# Substitutions in a minibinder directed at an HNH endonuclease

The target was an HNH endonuclease from the Terrabacteria group.

Target sequence: MNNNLDETGRWVQSLIDENNLDAFYFSWSWKKLRKEVMEEHKFECQECKKKGRYKRANLVHHVMHVDKHPRFALSKTYKFQGVEHKNLIPVCKTCHETVCHPERLRWNKREPLTEERW

Starting minibinder sequence: LEEFEKMLREEVKKLMKEEGIGFKDAFSIALRKVMKILKKEGLSKEEKKEIKKIALNVLKSIAKEMGVEDIDEFIDFIEDMFDYDW

The predicted pose of the binder on its target:
């Protein structure tokens, strides 16, 4: 998949600047990538899988939050200290709230979140 | 309604040129932007149906000119956008 990080970053940043980040989450590229990542993980919540449980994923979580790291919005991976890590993680809503965003347990705030919007 | 097609075509071209994004992303973003503008005008049910027809015709026209393949799934995506957001 040809993902130019600089082009993605400029595009997604422009959406953030316009207060229109929803356009990214409803975009064709995101919808297609989300489906691809879900299929690669058999639509299983990865946090539940770590615990030996089966639960269907409802969301794909961005480890590199889109509002702070727009260049990785369409990247399956990111590098940290020379190590490649998964950036897009299928999770269920419960794990997304409790594991992925423990610092923000109340989802009633409508500021930019890493949660996929639909 | 007569300006909708012009606005849509212009915005698609602008996004592809200025943002360097592919046709499908540019079209979907442009369509959502123009639809938001038109929602403020209070369109009738019949006008909404006509807008949907025009949008799909523009999609197919540009895709044919550019030689974009595999648009059936993208057409479904756009139709779903009208069904849920419109």
């Amino acid at each position: 998949m040809n993902n130019n990080l600089d082009e993605t970053g400029r595009w997604v940043q422009s959406l953030i600047d316009e207060n229109n980040l929803d356009a990214f989450y409803f975009s064709w590229s995101w919808k297609k990538l989300r489906k691809e990542v879900m299929e690669e993980h058999k639509f299983e919540c990865q946090e539940c899988k770590k615990k030996g449980r089966y639960k269907r994923a409802n969301l794909v979580h961005h480890v590199m939050h889109v509002d702070k790291h727009p260049r990785f919005a369409l990247s399956k991976t990111y590098k940290f200290q020379g190590v490649e890590h998964k950036n897009l993680i299928p999770v269920c809503k419960t794990c997304h709230e409790t594991v992925c965003h423990p610092e923000r347990l109340r989802w009633n705030k409508r500021e930019p979140l890493t949660e996929e919007r639909w | 309604l007569e300006e909708f097609e012009k606005m849509l075509r212009e915005e698609v071209k602008k996004l592809m040129k200025e943002e360097g994004i592919g046709f499908k992303d540019a079209f979907s973003i442009a369509l959502r932007k123009v639809m938001k503008i038109l929602k403020k005008e209070g369109l009738s049910k019949e006008e909404k149906k006509e807008i949907k027809k025009i949008a799909l015709n523009v999609l197919k026209s540009i895709a044919k000119e550019m030689g974009v393949e595999d648009i059936d799934e993208f057409i479904d995506f756009i139709e779903d956008m009208f069904d849920y957001d419109w």

All structures and binding outcomes described here were predicted by computation, and none was measured in an assay.

1. The binder substitution D25N, in helix 2, was checked in silico and looked like a downgrade from the starting design. It replaced a carboxylate with a neutral amide of similar size. Neither sequence could be placed reliably on the target, so no contact explained the difference. The starting design remained the template, the best design so far and the basis of the next candidate.

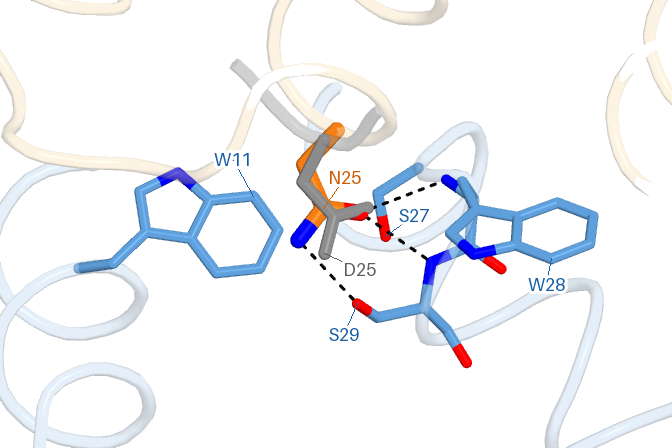
Close-up of D25N, with the old side chain in gray, the new one in orange, and target residues W11, S27, W28 and S29 in blue. Dashes in these pictures mark polar contacts in a single prediction; only those that persist from model to model count as bonds in the text.

2. Predicted affinity following I29V, also in helix 2, turned out far higher. Whereas the isoleucine design had no dependable binding mode, V29 settled against target W11, L15, A23 and S27. Valine keeps the branched, nonpolar character of isoleucine with one carbon fewer, and the smaller side chain may have let the helix seat against this largely hydrophobic patch. The candidate became the template.

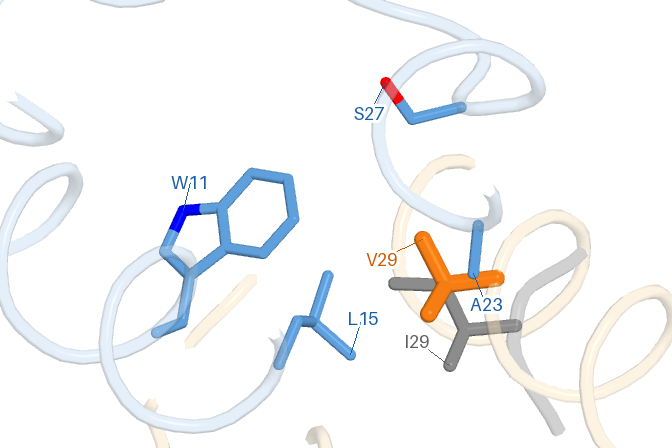
Close-up of I29V with target W11, L15, A23 and S27.

3. The computed affinity of the L15Q candidate, set against the template, came out far behind. Neither side chain at this helix 1 position touched the target consistently. Elsewhere, binder E19 gained a hydrogen bond to target S14 and binder D25 met target W11, but binder S28 lost its contacts with target S27 and the W28 backbone, and binder V29 parted from target L15. The cost was probably indirect, arising from a shift in how helix 2 sat, and the template was retained.

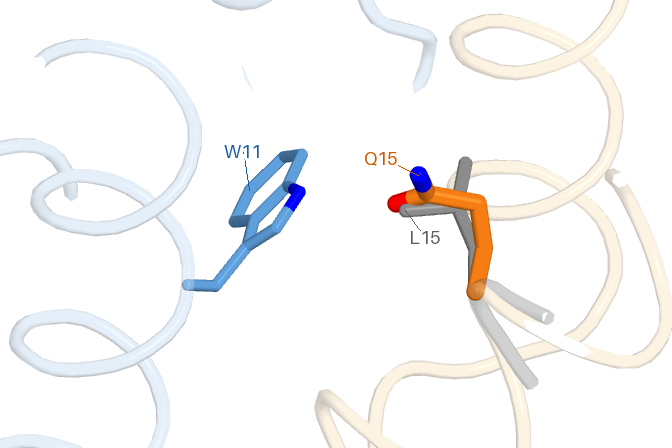
Close-up of binder L15Q with target W11.

4. Modelled together, D25Q, S28N and E73M looked like a severe downgrade. In the template, binder D25 hydrogen-bonded to target S29 and to the backbone of W28 and S29, while binder S28 lay against target S27 and bonded to the W28 backbone. Binder E73, in helix 4, rested on target W28 and formed a salt bridge with target K32. The candidate had no reliable placement and was dropped. Longer side chains at 25 and 28 may have spoiled the close backbone approach, although no substitution was isolated.

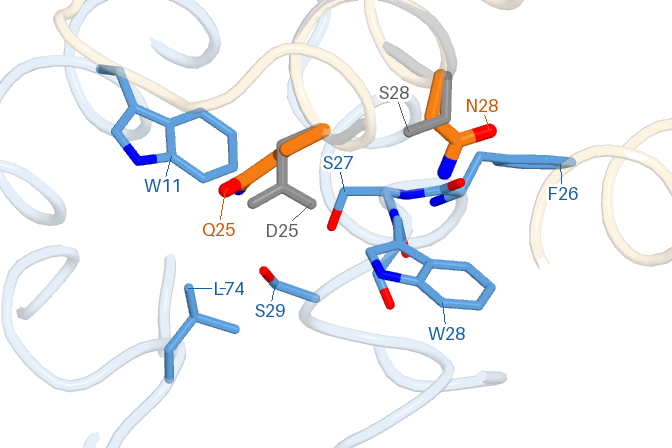
Close-up of D25Q and S28N, laid onto the template's pose, with target W11, F26, S27, W28 and S29.

5. Following K24V in helix 2, predicted affinity proved far lower. Binder K24 had lain against target W28, and with valine no convincing complex emerged. A short, β-branched side chain may have failed to reach the indole ring as lysine's long aliphatic stem did, and valine is also less favorable in a helix. K24 was kept.

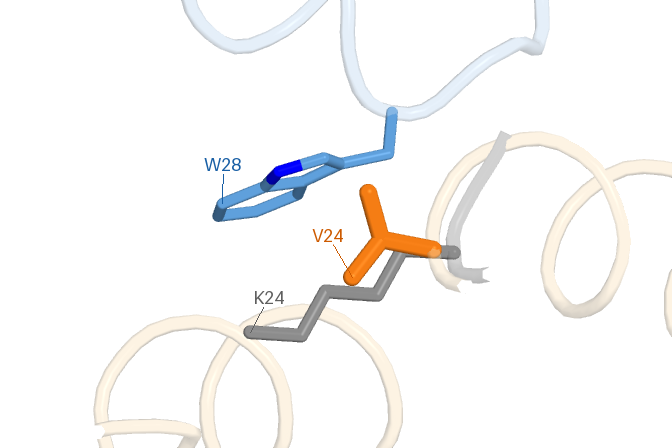
Close-up of K24V with target W28.

6. The candidate carrying K33I and K36H in helix 2 fell far behind the template in computed affinity. Binder K33 had formed a salt bridge with target E18 and touched target N20, while binder K36 had hydrogen-bonded to that asparagine and paired with target D22. Without these lysines, the binder's position became uncertain. Removing both positive charges opposite acidic residues was a plausible cause, but their shares could not be separated, and the template stood.

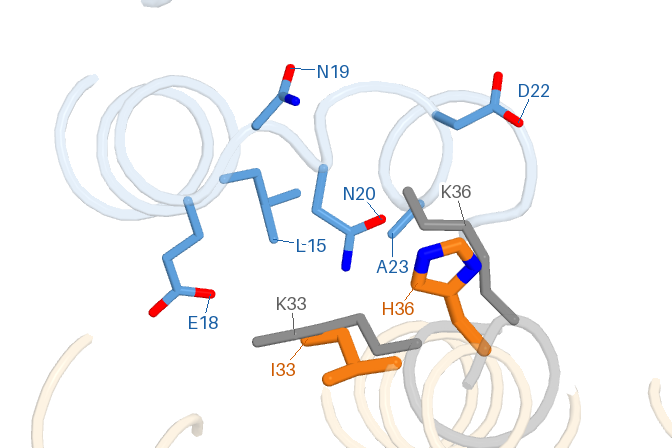
Close-up of K33I and K36H with target E18, N19, N20, D22 and A23.

7. An in silico check of S28Y with K33N suggested a large downgrade. The small binder serine had fitted against target S27 and the W28 backbone, and binder K33 had engaged target E18 and N20. The candidate could not be positioned with confidence and was set aside. Tyrosine may have been too bulky so near the target backbone, though the loss of the lysine could also have contributed.

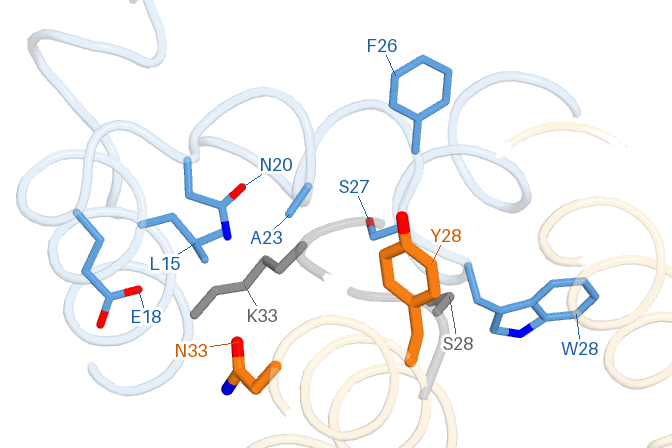
Close-up of S28Y and K33N with target E18, N20, F26, S27 and W28.

8. Modelled affinity after K36R turned out much lower. Binder R36 kept the hydrogen bond to target N20 but lost the salt bridge to target D22. Binder D25 gained contact with target W11, while binder S28 let go of target S27 and W28, and binder V29 of target L15. Because the charge was conserved, this site seemed to depend on lysine's reach and shape, with the larger guanidinium group perhaps displacing helix 2. The lysine stayed.

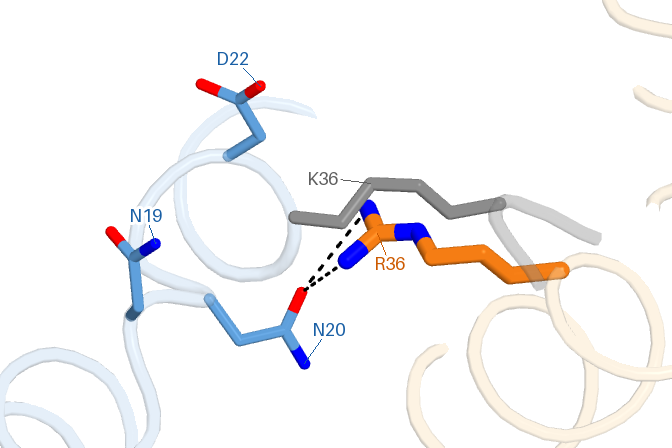
Close-up of K36R with target N19, N20 and D22.

9. Set against the template, the I21V candidate came out ahead in predicted affinity. Both residues, in the loop before helix 2, leaned on target W11. Elsewhere, binder R32 lost a salt bridge with target D22, and binder E11 came near the like-charged target E18. Neither change would ordinarily help, so the contacts did not explain the gain. I21V was carried forward.

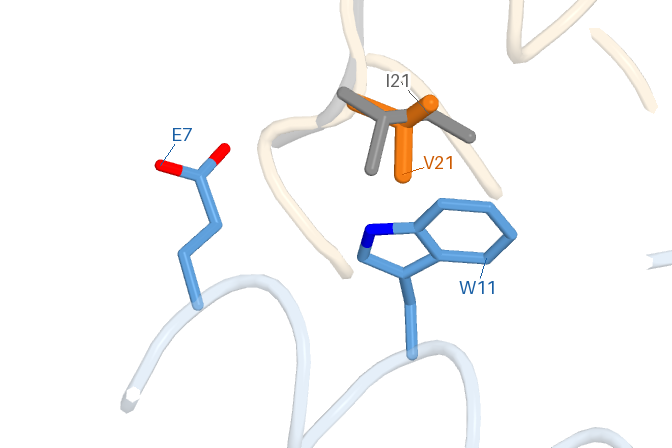
Close-up of I21V with target E7 and W11.

10. Evaluated computationally, R32Y with K33I looked like an upgrade. Binder R32 had touched target A23 and F26; Y32 kept those contacts and also lay against target D22 and hydrogen-bonded to it. Binder I33 gave up the salt bridge to target E18 but covered target A23 as well as N20. Among other shifts, binder S28 traded contact with target S27 for a bond to the F26 backbone, binder V29 left target W11, and binder E73 lost its salt bridge. Fuller packing around target A23 may have outweighed the losses, and the pair entered the template. Its success also pointed to K36H as the likelier liability in candidate 6.

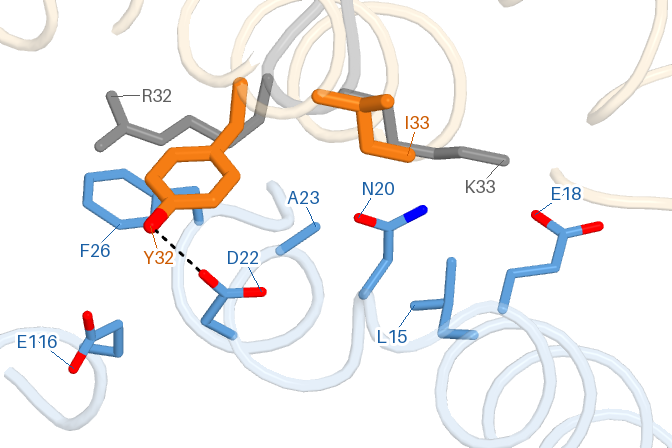
Close-up of R32Y and K33I with target E18, N20, D22, A23 and F26.

11. Predicted affinity following K14R in helix 1 was essentially unchanged. Lysine and arginine each formed a salt bridge with target E18, so this site, unlike binder position 36, appeared to accept either cation. The template kept K14.

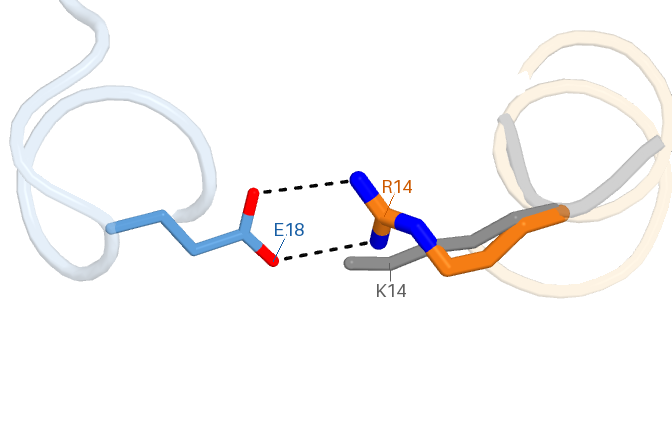
Close-up of K14R with target E18.

12. The computed affinity of the candidate combining V21I, F74W and F77L came out behind that of the template. Binder I21 still met target W11. In helix 4, F74 had touched target W28, whereas W74 found no lasting partner, and L77 retained only W28 from the target S27, W28 and K31 surface that F77 had covered. Binder E73 also lost touch with target W28. Thinner packing around that tryptophan was a likely cost, but V21I also reversed an earlier gain, so the cause could not be assigned. None of the three was adopted.

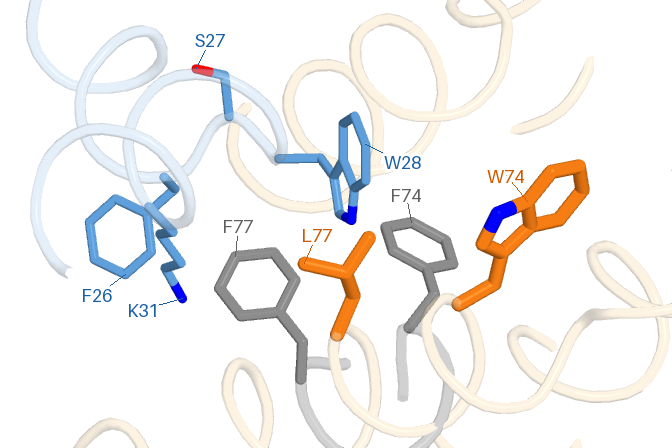
Close-up of F77L and F74W with target F26, S27, W28 and K31.

13. Checked in silico, K24Y appeared to make little difference. Tyrosine rested against target W28 as the binder's lysine had, suggesting that an aromatic ring could stand in for a long aliphatic stem where valine could not. The template was unchanged.

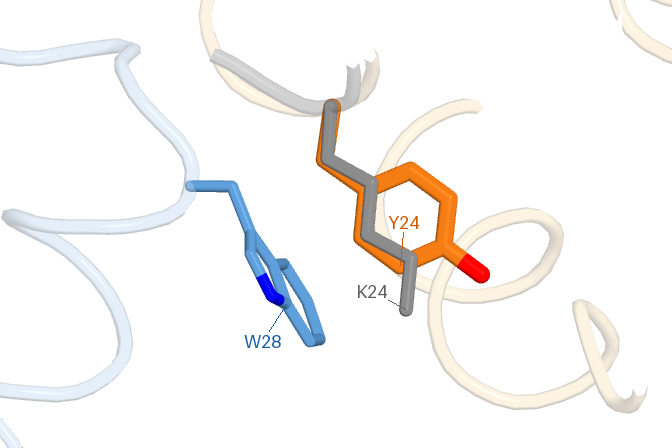
Close-up of K24Y with target W28.

14. After K24E and I33V, modelled affinity turned out about the same. Binder E24 maintained the contact with target W28 despite the reversed charge, consistent with reach mattering more than charge there. Binder V33 still touched target N20 but no longer A23. That contact may have been dispensable, unless the two substitutions offset each other. Neither was carried forward.

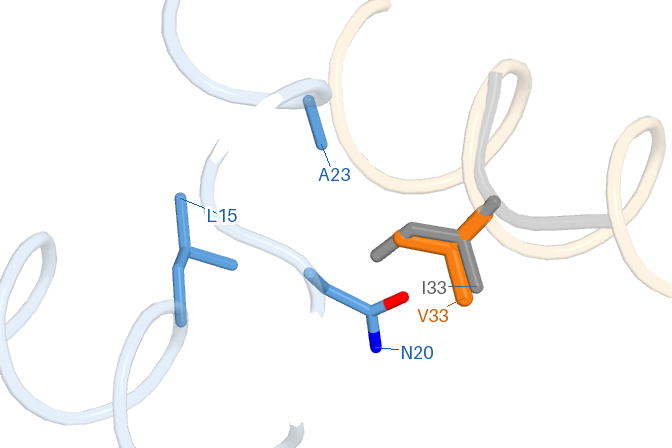
Close-up of I33V with target L15, N20 and A23.

15. The S28P candidate trailed the template by a wide margin in predicted affinity. Binder S28 had hydrogen-bonded to the backbone of target F26 and W28, and with proline no trustworthy binding mode remained. Proline lacks both a hydroxyl and a backbone amide hydrogen, so it probably removed those bonds and distorted helix 2 as well. The serine was retained.

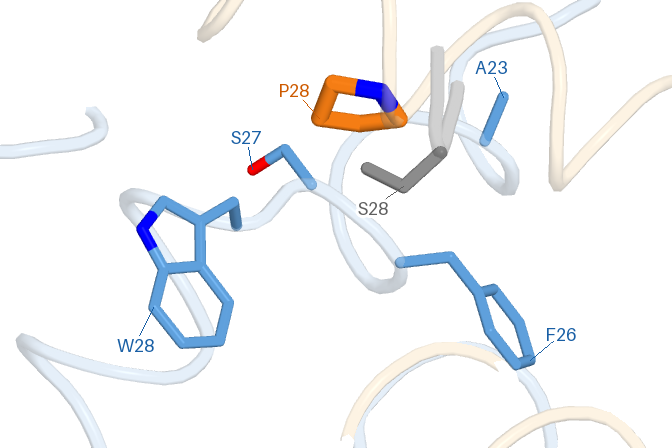
Close-up of S28P, laid onto the template's pose, with target A23, F26, S27 and W28.

16. Computed together, L15Q, E19F and D85L looked like an upgrade. In helix 1, Q15 hydrogen-bonded to target W11 where leucine had made no stable contact, and F19 covered target W11 and S14 where glutamate had met only W11. In helix 4, L85 reached target F26, which aspartate had not engaged. Binder D25 and V29 also gained contact with target W11. Better enclosure of the target's aromatic residues plausibly explained the gain, though no single substitution could be credited. L15Q had been strongly unfavorable alone in an earlier template, so its effect may have depended on its neighbors. All three were adopted.

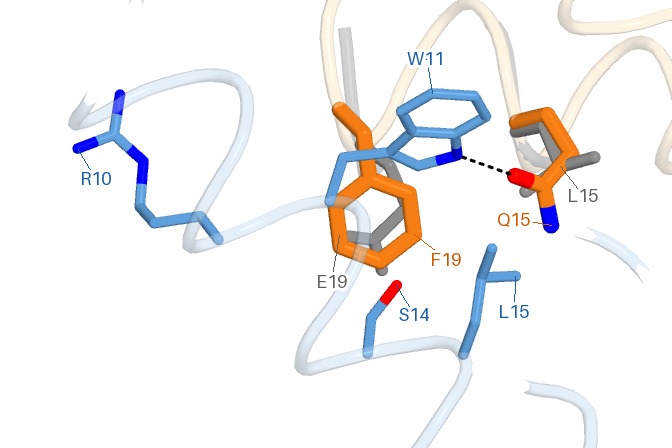
Close-up of binder E19F and L15Q with target R10, W11, S14 and L15.

Candidate 16 was the best design overall, with a confidently modelled interface and far better predicted binding than the start. It carried L15Q, E19F, I21V, I29V, R32Y, K33I and D85L.

Final sequence: LEEFEKMLREEVKKQMKEFGVGFKDAFSVALYIVMKILKKEGLSKEEKKEIKKIALNVLKSIAKEMGVEDIDEFIDFIEDMFDYLW

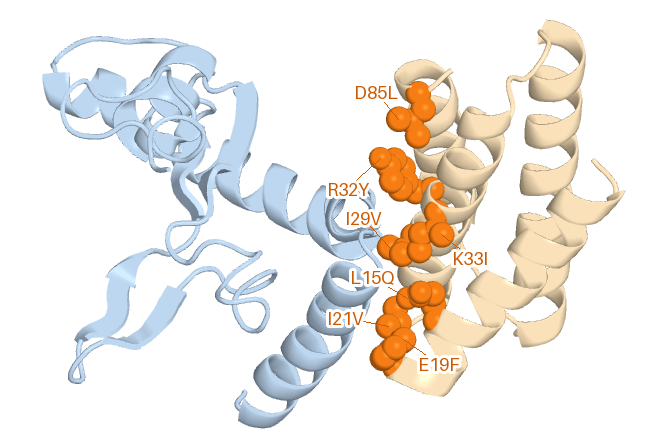
The whole final complex, with the target in pale blue, the binder in pale orange, and side chains that differ from the start as orange spheres.

Against this target, the predictions favored a binder whose helix 2 lay close to the surface. Its central positions were a compact valine at 29, facing target W11, L15, A23 and S27, and short polar residues, D25 and S28, bonded to the target backbone between F26 and S29. Further along, the favored arrangement was tyrosine at 32 paired with a branched nonpolar residue at 33, and lysine at 36 to engage target N20 and D22. Binder position 14 accepted either lysine or arginine opposite target E18, and position 24 tolerated varied side chains long enough to reach target W28.

Around this helix, the predictions favored covering the target's aromatic residues: W11 with binder Q15, F19 and V21; W28 with binder E73, F74 and F77; and F26 with binder Y32, M81, Y84 and L85. They disfavored isoleucine at binder positions 21 and 29, valine at 24, proline at 28, arginine at 36, and glutamine at 15 introduced alone. Candidates that replaced binder D25, enlarged S28 or exchanged F74 and F77 also fared worse, although most of that evidence came from combined substitutions.